Reading a nanobody interface on a GntR-family regulator, one replacement at a time

The surface at stake is a mostly helical face of a GntR-family transcriptional regulator from Parasphaerochaeta coccoides, and the sequence shown may be only one domain of it. Acidic side chains dot this face, with greasy and aromatic ones between them. The binder is a nanobody, a single antibody domain that reaches its target through loops called CDRs. Everything said here about structure or binding is a model's prediction, and none of it has been measured.

Target sequence: MLRIFYKKDERQLYTSSGKKNLLTVNSLTNQTYDLIKEDILTGRICWNERLDIPQLSERFGVSRSPIIKAIEKLEHENLVVIIPNKGSFVVCPTEKDINEAYEIRVMVEETNCELAFQKNREKLIKELDDIEQEKKRNREKGWNYDYMLYYDRLFHNAIASCADNQQLYKIYTSVRCQTDLFMSKSSITRNESIPIEYSHDTILENLKKEDLSSVLRLMRVHLRQNFNDSILALNKYLAKTKDM
Starting nanobody sequence: QVQLQESGGGLVQAGGSLRLSCAASERLSSNYVMGWFRQGPGKEREFAAAINLSDGSTYYADSVKGRFTISRDNDKNTVYLQMNSLKPDDTAVYYCAARRDAGSFYGRLTYFYAYWGQGTQVTVSS

Computed backbone of the complex, before any changes:
Amino acid sequence: MLRIFYKKDERQLYTSSGKKNLLTVNSLTNQTYDLIKEDILTGRICWNERLDIPQLSERFGVSRSPIIKAIEKLEHENLVVIIPNKGSFVVCPTEKDINEAYEIRVMVEETNCELAFQKNREKLIKELDDIEQEKKRNREKGWNYDYMLYYDRLFHNAIASCADNQQLYKIYTSVRCQTDLFMSKSSITRNESIPIEYSHDTILENLKKEDLSSVLRLMRVHLRQNFNDSILALNKYLAKTKDM
Amino acid sequence: QVQLQESGGGLVQAGGSLRLSCAASERLSSNYVMGWFRQGPGKEREFAAAINLSDGSTYYADSVKGRFTISRDNDKNTVYLQMNSLKPDDTAVYYCAARRDAGSFYGRLTYFYAYWGQGTQVTVSS
């Protein structure tokens, strides 16, 4: 679970006497990768937008090398496309891409719900309840797309973690990154609409009632709403680019 | 639920060093991120540094990179911010904060941090 981010151990804190090669290069590249990925998945760098390496270098206070390495990593994850002689660009999905990703996500998340309910029901309910209570406390600070994405991810990640299947978790995280990218433009439309996370309360209520059938149905509705928002965002994006 | 307590603030001359500490009232699980934020006079609260408790990954704002170092002790109950080469612009109230890890994407965003300390004043004189 999150093994990509677990490359360091405690010994690095004790190598101050000159052994720092693991702390300098990998940490800088990983930090740069995380920052660019955050911008992409939150929509701050949009579909088809060029990744301006000089601007990123200035913003992050790093040289070009860690940025280039970060971009290559993002390309391998299908979040960026590198076009020779033109640059690196955030992937823009097709309707087919969105359809296919959500077909997989529904299957994976239904299975996550089933396994979490079977294996870790009480732990799942406690963690989801804690997450939803925290969300409610923080909602008073203001509600925007970043809050919605953060708490949506916490909710679904908890279910995937409680499913207790590392191979399934890898599949979930891969498809989750794709659907997050596909929803990244929806922040423009959804900052002016009712946030979709309110359906998480209903899923949790049915988990507390131990009604798995309703949980699965509500998860499908929740994901269908995300799919529809992604398609709407794509259609609005395509309409704006034609008018240019 | 989780209470955070900062210590180590004070008055220091430009070019000097300070180490801030943040103690959590209970051991945080490995799926948390702890960070430091600061608010200078008349300014908005801004990110300074963060550490992911699961893998030890660190993140820094541009304004402190190379001068500040965030670290944790082995029990993960205390996080430190070593501040070197301090400048008058570093004068601020420094806040410790914690949030759940939803992925490395959220290390810099203030509004995701659910738990905050009361702050400790750092004043850098010329």

Residues are numbered sequentially along each chain, not by an antibody scheme. In the starting model, the long CDR3 does most of the work. Binder Arg100 forms a salt bridge with target Glu134 and lies against Ile131 and Leu154. Binder Phe105, Tyr106, Tyr111 and Phe112 spread over a stretch of the target that includes Asp146, Tyr147 and Tyr150. From CDR2, binder Tyr59 reaches Gln31 and Asp34. This nanobody is the first incumbent. A mutant takes its place only if it is predicted to be better.

Q: Would the p.Arg99Lys mutant be a stronger or a weaker candidate for binding the target?

A: Stronger, by a plain margin, the model predicts, so Lys99 joins the incumbent. This CDR3 residue lies against target Tyr150 both before and after. The binder shifts, though: its Arg100 gains a salt bridge with target Asp130, and its Phe105 now meets Arg44 and Asp146. Since the replacement keeps the positive charge, the gain probably comes from the resettled neighbors rather than from a new contact by Lys99 itself.

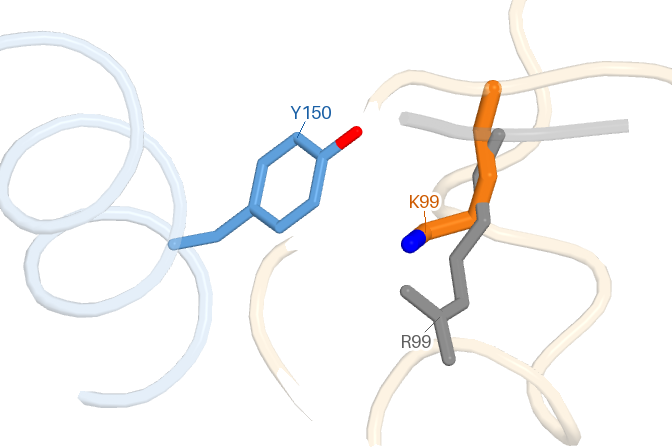
Close-up of p.Arg99Lys near target Tyr150, with the old side chain gray, the new one orange and the target blue. The close-ups each come from a single predicted structure, whose polar contacts are dashed; the text counts only contacts that most of the models share.

Q: After p.Gly103Arg/p.Ser104Arg, does the binder bind the target more or less avidly?

A: Far less avidly, according to the prediction, and the incumbent stays. In the incumbent, CDR3 Gly103 only brushes target Glu38 and Arg153, while its neighbor Ser104 hydrogen-bonds to Asp34. With both arginines in place, the model finds no placement it trusts, so there are no new contacts to read. Two bulky side chains may simply be too much for this tight spot, but the pair cannot show which one does the harm.

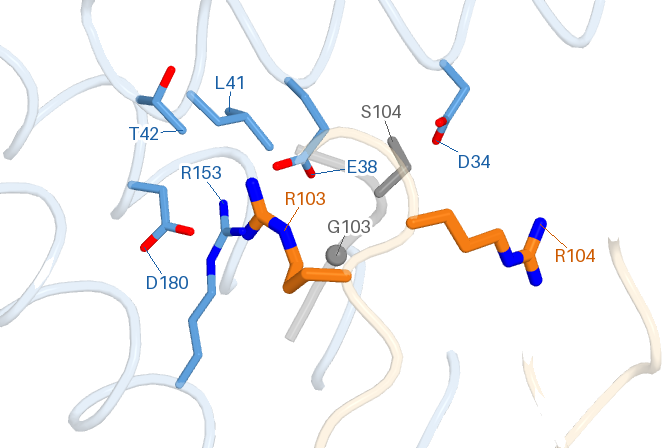
Close-up of p.Gly103Arg/p.Ser104Arg, laid onto the earlier design's pose, near target Asp34, Glu38 and Arg153.

Q: Please excuse the basic question, but what does p.Gly103Glu do to affinity for the target?

A: It reduces it greatly, in the model's estimate, and the incumbent is unchanged. Here Gly103 is replaced alone, and again no dependable pose emerges. Glutamate carries the opposite charge to arginine, yet both mutants with a replaced Gly103 fare badly. What the two side chains share is size, so the likelier inference is that this position has little room for one.

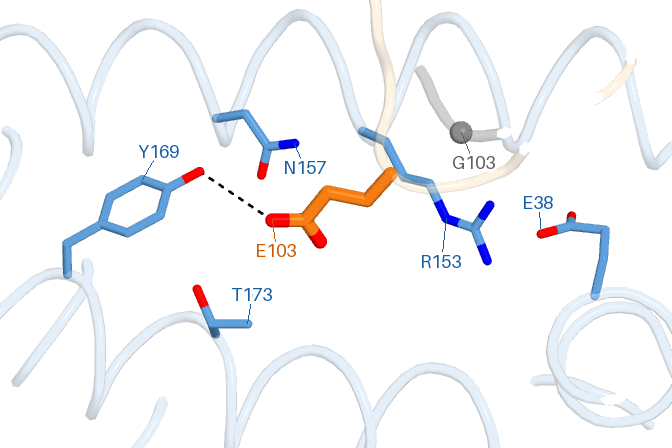
Close-up of p.Gly103Glu near target Glu38, Arg153 and Asn157.

Q: Would the p.Tyr106His mutant be a stronger or a weaker candidate for binding the target?

A: Weaker, it is predicted, and plainly so; Tyr106 stays in the incumbent. In CDR3, the tyrosine's side chain hydrogen-bonds to the backbone of target Asp146 and lies against Asp146 and Tyr150. The histidine turns up beside Asp34 and Glu38 instead, in a shifted pose. Binder Arg100 loses its salt bridge with Asp130, and Phe105 loses Arg44. Histidine is smaller and more polar, which probably makes it a poorer partner for the aromatic Tyr150.

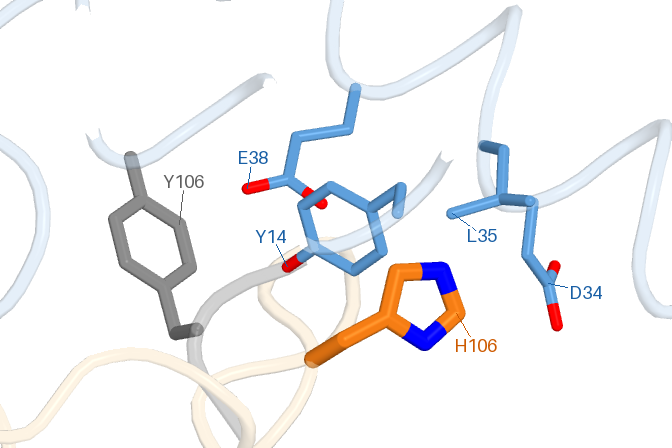
Close-up of p.Tyr106His, with the old binder laid onto the new pose, near target Asp34, Leu35 and Glu38.

Q: After p.Ala102Met/p.Tyr106Asn, does the binder bind the target more or less avidly?

A: Much less avidly, the model expects, and neither replacement is kept. The incumbent's Ala102, in CDR3, nestles against target Tyr150 and Arg153, and its backbone hydrogen-bonds to Arg153. Tyr106 holds the contacts just described. The mutant has no pose worth trusting. Asparagine lacks the aromatic ring of Tyr106, a plausible part of the problem, but the longer methionine may be to blame as well, and nothing here separates them.

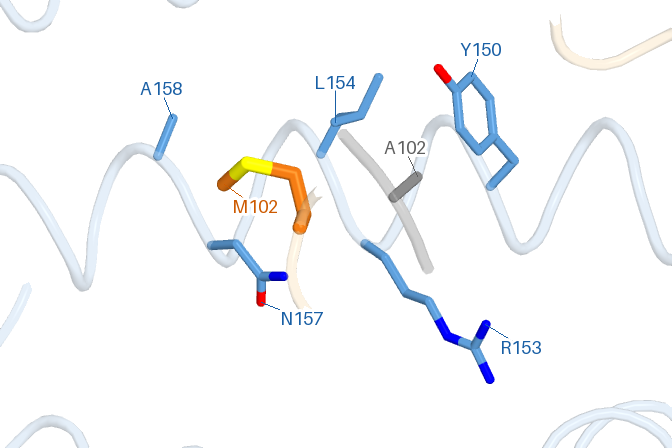
Close-up of p.Ala102Met near target Tyr150, Arg153 and Leu154.

Q: Please excuse the basic question, but what does p.Ser104Arg/p.Tyr106Phe/p.Gly107Ile do to affinity for the target?

A: It raises it plainly, by prediction, and all three replacements enter the incumbent. Ser104 gives up its hydrogen bond to target Asp34, and Arg104 lies against Asp34 and Leu35. Phe106 loses the tyrosine's hydrogen bond to the backbone of Asp146 but keeps Asp146 and Tyr150 and adds Leu149. Position 107 has no steady target contact either way. Placing a positive charge beside Asp34 is one plausible help, though the three replacements cannot be credited separately.

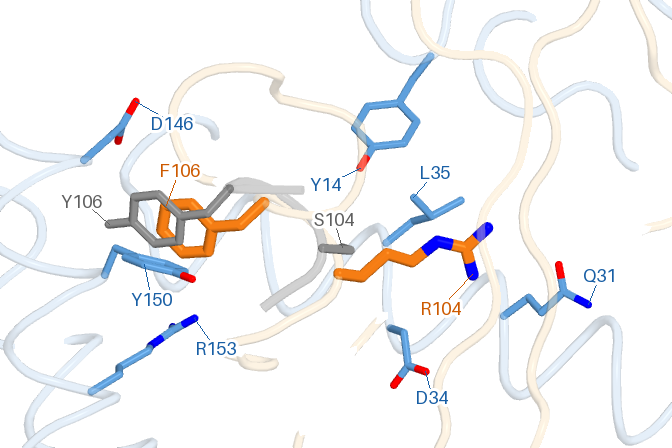
Close-up of p.Ser104Arg and p.Tyr106Phe near target Asp34, Leu35, Asp146 and Tyr150.

Q: Would the p.Phe112Leu mutant be a stronger or a weaker candidate for binding the target?

A: Neither; the model rates the two about equal, so Phe112 remains. Near the end of CDR3, phenylalanine and leucine both rest against target Tyr147 and Tyr150. Around them the contacts trade places: binder Phe106 gains Arg153, while Tyr111 loses Asn138 and Lys141. Both side chains are greasy and fairly large, which may be all this spot asks for.

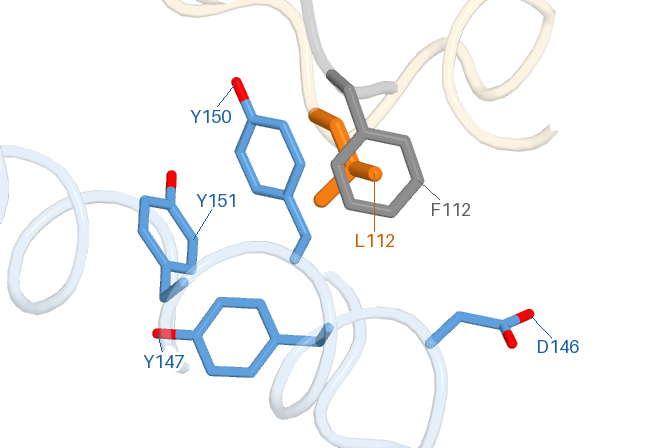
Close-up of p.Phe112Leu near target Asp146, Tyr147 and Tyr150.

Q: After p.Tyr59His/p.Phe105Leu, does the binder bind the target more or less avidly?

A: Far more avidly, it is predicted, and both replacements are carried forward. In the incumbent's pose, CDR2 Tyr59 has no steady target contact. His59 hydrogen-bonds to target Asp34 and lies against Gln31, Asp34 and Leu35. In CDR3, Leu105 keeps Glu38 and gains Leu149 and Arg153, giving up Thr42, Arg44 and Asp146. The binder shifts, and the backbones of its Tyr60 and Phe106 now hydrogen-bond to Gln31 and Glu38. Arg100 does lose its salt bridge with Asp130. A polar histidine suits acidic Asp34, a likely contribution, but the pair shares the credit.

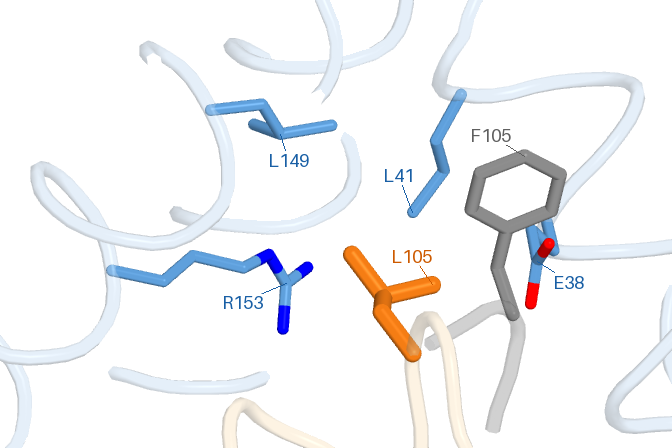
Close-up of p.Phe105Leu, with the old binder laid onto the new pose, near target Glu38, Leu149 and Arg153.

Q: Please excuse the basic question, but what does p.Phe106Tyr do to affinity for the target?

A: It reduces it severely, in the model's view, and Phe106 stays. In the incumbent, this CDR3 side chain touches target Glu38, Thr42, Asp146, Leu149 and Tyr150, while its backbone hydrogen-bonds to Glu38. The mutant yields no reliable pose. Tyrosine adds just one hydroxyl, and it served at this position in the starting design, so the contacts do not explain so large a drop. Perhaps the extra polar group fits poorly in the present pose.

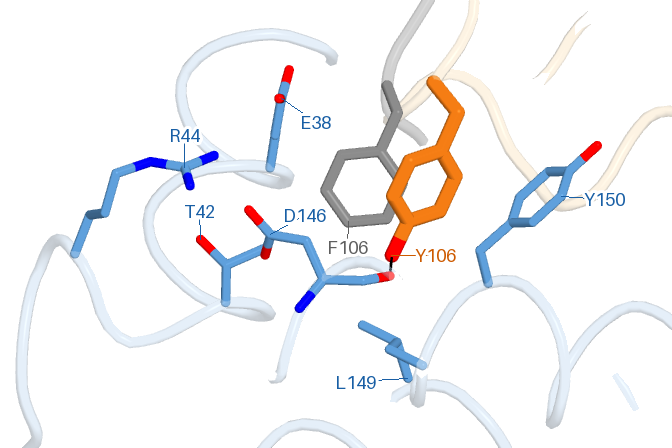
Close-up of p.Phe106Tyr near target Glu38, Thr42, Leu149 and Tyr150.

Q: Would the p.Arg100His/p.Arg108Val/p.Tyr111Ser mutant be a stronger or a weaker candidate for binding the target?

A: Far weaker, the prediction says, and the incumbent keeps all three residues. They all sit in CDR3. Arg100 bridges target Glu127 and Glu134, Arg108 lies against Leu35, and Tyr111 meets Lys141 and Tyr147 while its side chain hydrogen-bonds to the backbone of Gly142. The mutant has no trustworthy pose. Losing arginine's dependable charge between two glutamates is a reasonable suspect, but three replacements at once leave the blame shared.

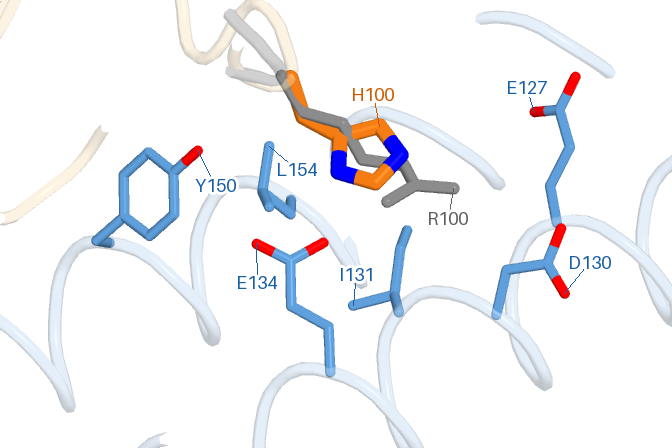
Close-up of p.Arg100His near target Glu127, Ile131, Glu134 and Leu154.

Q: After p.Arg104Ser/p.Tyr111Gln/p.Phe112Tyr, does the binder bind the target more or less avidly?

A: Much less avidly, by the model's reckoning, and none of the three is adopted. Ser104 still reaches target Asp34, through a hydrogen bond to its backbone. Tyr112 keeps Tyr147 and Tyr150 and gains hydrogen bonds there. Gln111, however, only grazes Asn138 and Lys141, where Tyr111 had held Lys141, Tyr147 and Gly142. Elsewhere, binder His59 loses its hydrogen bond to Asp34. The missing aromatic ring at 111 may matter, though the trio does not isolate it.

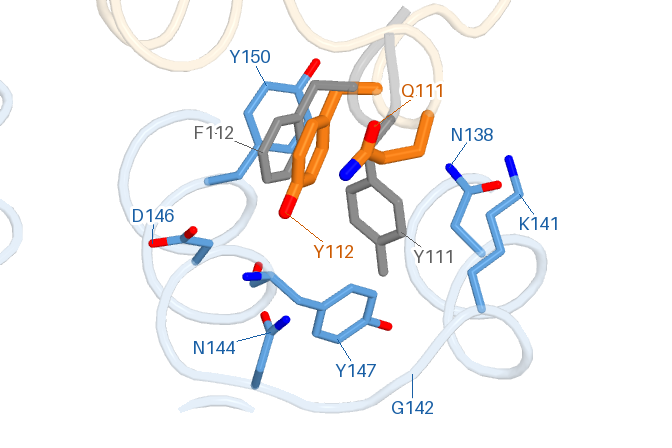
Close-up of p.Tyr111Gln and p.Phe112Tyr near target Lys141, Gly142, Tyr147 and Tyr150.

Q: Please excuse the basic question, but what does p.Arg104His/p.Ile107Val do to affinity for the target?

A: It leaves it about the same, the model predicts, so the incumbent stands. In CDR3, His104 lies against target Asp34 just as Arg104 does. Position 107 goes from grazing Asp34 and Glu38 to grazing Glu38 alone. Isoleucine and valine are similar greasy side chains with little to hold here, which probably explains why that swap costs nothing visible.

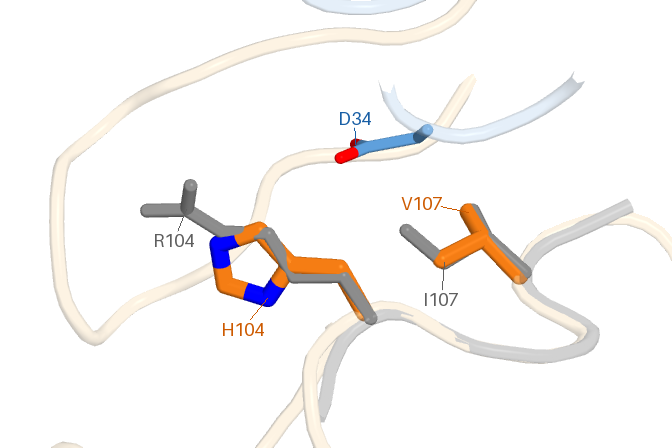
Close-up of p.Arg104His/p.Ile107Val near target Asp34.

Q: Would the p.Arg104Gly mutant be a stronger or a weaker candidate for binding the target?

A: Neither; it is predicted to be roughly equivalent, and Arg104 is retained. Glycine has no side chain to offer, and the contact with target Asp34 fades to a light touch. The binder shifts a little: Tyr111 gains Asn138, while Asn31, in CDR1, loses a hydrogen bond to Glu127. The likely reading is that the arginine's charge adds little in this incumbent.

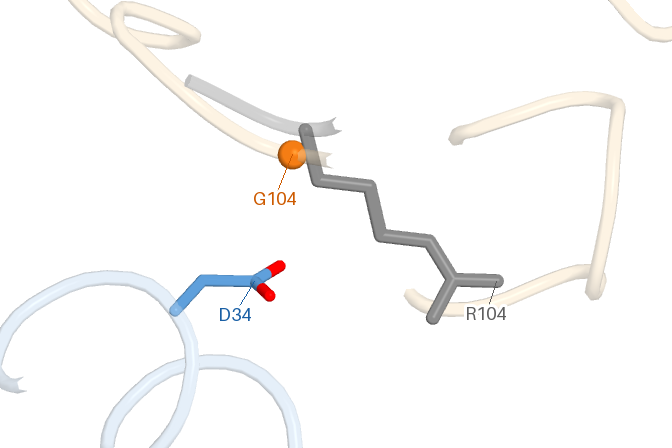
Close-up of p.Arg104Gly near target Asp34.

Q: After p.Phe106Tyr/p.Phe112Leu, does the binder bind the target more or less avidly?

A: Far less avidly, the model predicts, and both phenylalanines stay. Yet most contacts survive. Tyr106 keeps target Thr42, Asp146, Leu149 and Tyr150 and its backbone hydrogen bond to Glu38, and Leu112 keeps Tyr147 and Tyr150. Binder His59 loses Leu35. These small changes do not account for the size of the drop. Position 106 is the likelier source, since tyrosine alone fares just as badly there, while leucine at 112 was neutral in an earlier incumbent.

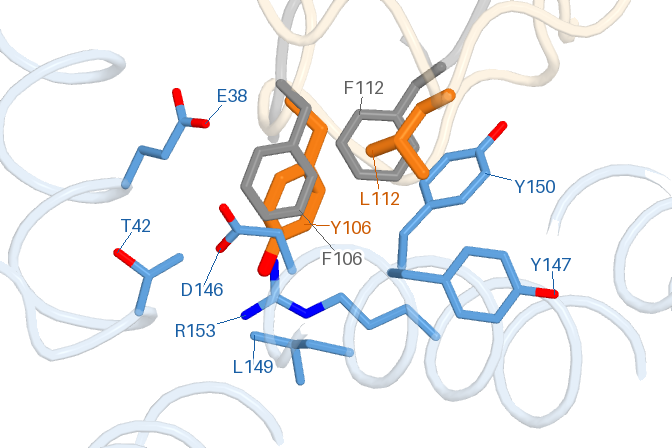
Close-up of p.Phe106Tyr/p.Phe112Leu near target Glu38, Thr42, Tyr147 and Tyr150.

Q: Please excuse the basic question, but what does p.His59Asn/p.Leu105Ile do to affinity for the target?

A: It reduces it heavily, by prediction, and the incumbent remains. Asn59 has no steady target contact, so the CDR2 hold on Gln31, Asp34 and Leu35 disappears. Ile105 keeps Glu38 but loses Leu149 and Arg153. Nearby, the backbone hydrogen bond from binder Tyr60 to Gln31 goes too. Asparagine is smaller than histidine and has no ring, which may leave it unable to hold on, but the two replacements share the blame.

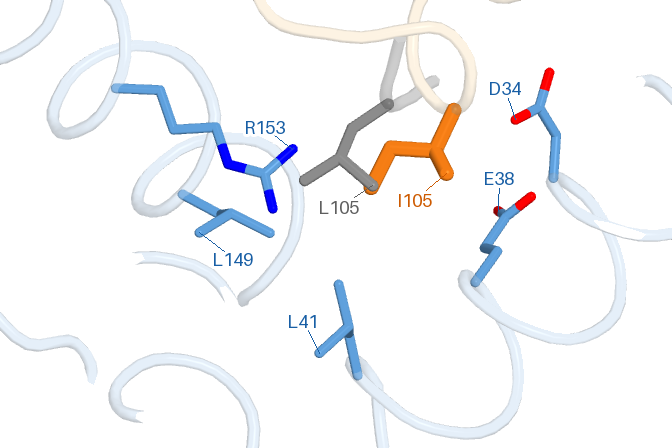
Close-up of p.Leu105Ile near target Glu38, Leu149 and Arg153.

The overall best by prediction is therefore the p.Tyr59His/p.Phe105Leu mutant, which also carries Lys99, Arg104, Phe106 and Ile107 from earlier rounds. It is rated far better than the starting nanobody.

Best design sequence: QVQLQESGGGLVQAGGSLRLSCAASERLSSNYVMGWFRQGPGKEREFAAAINLSDGSTHYADSVKGRFTISRDNDKNTVYLQMNSLKPDDTAVYYCAAKRDAGRLFIRLTYFYAYWGQGTQVTVSS

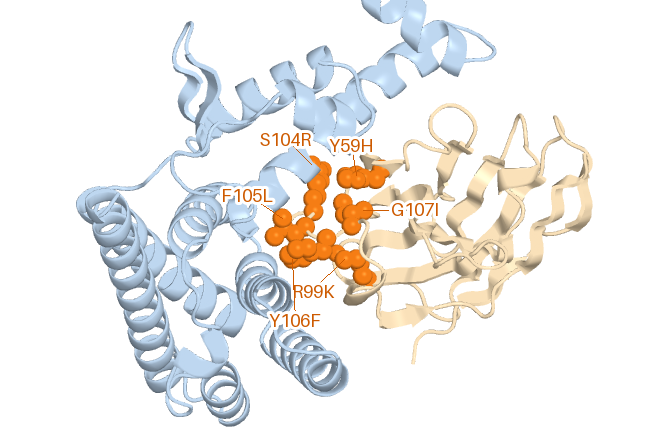
The whole complex, with the target pale blue, the binder pale orange and the side chains that differ from the start shown as orange spheres.

What does this target want from a binder? The predictions favor a CDR3 that is greasy and aromatic at its core and positively charged where it meets acid. Position 106 does best with phenylalanine; in the best design, tyrosine there is costly even alone. Position 112 accepts phenylalanine or leucine against Tyr147 and Tyr150. Tyrosine at 111 looks worth keeping, though its substitutes were tried only alongside other changes. The same doubt covers Arg100, whose charge sits well between Glu127 and Glu134, and Ala102, whose small side chain fits beside Tyr150 and Arg153. Lysine is preferred to arginine at 99.

Histidine at 59, facing Asp34, and leucine at 105, beside Leu149 and Arg153, arrived together and were replaced together, so they are best treated as a pair. Positions 104 and 107 are forgiving: arginine, histidine or glycine serves about equally at 104, and isoleucine or valine at 107. The clearest things to avoid are a large charged side chain in place of Gly103 and a polar replacement for Phe106.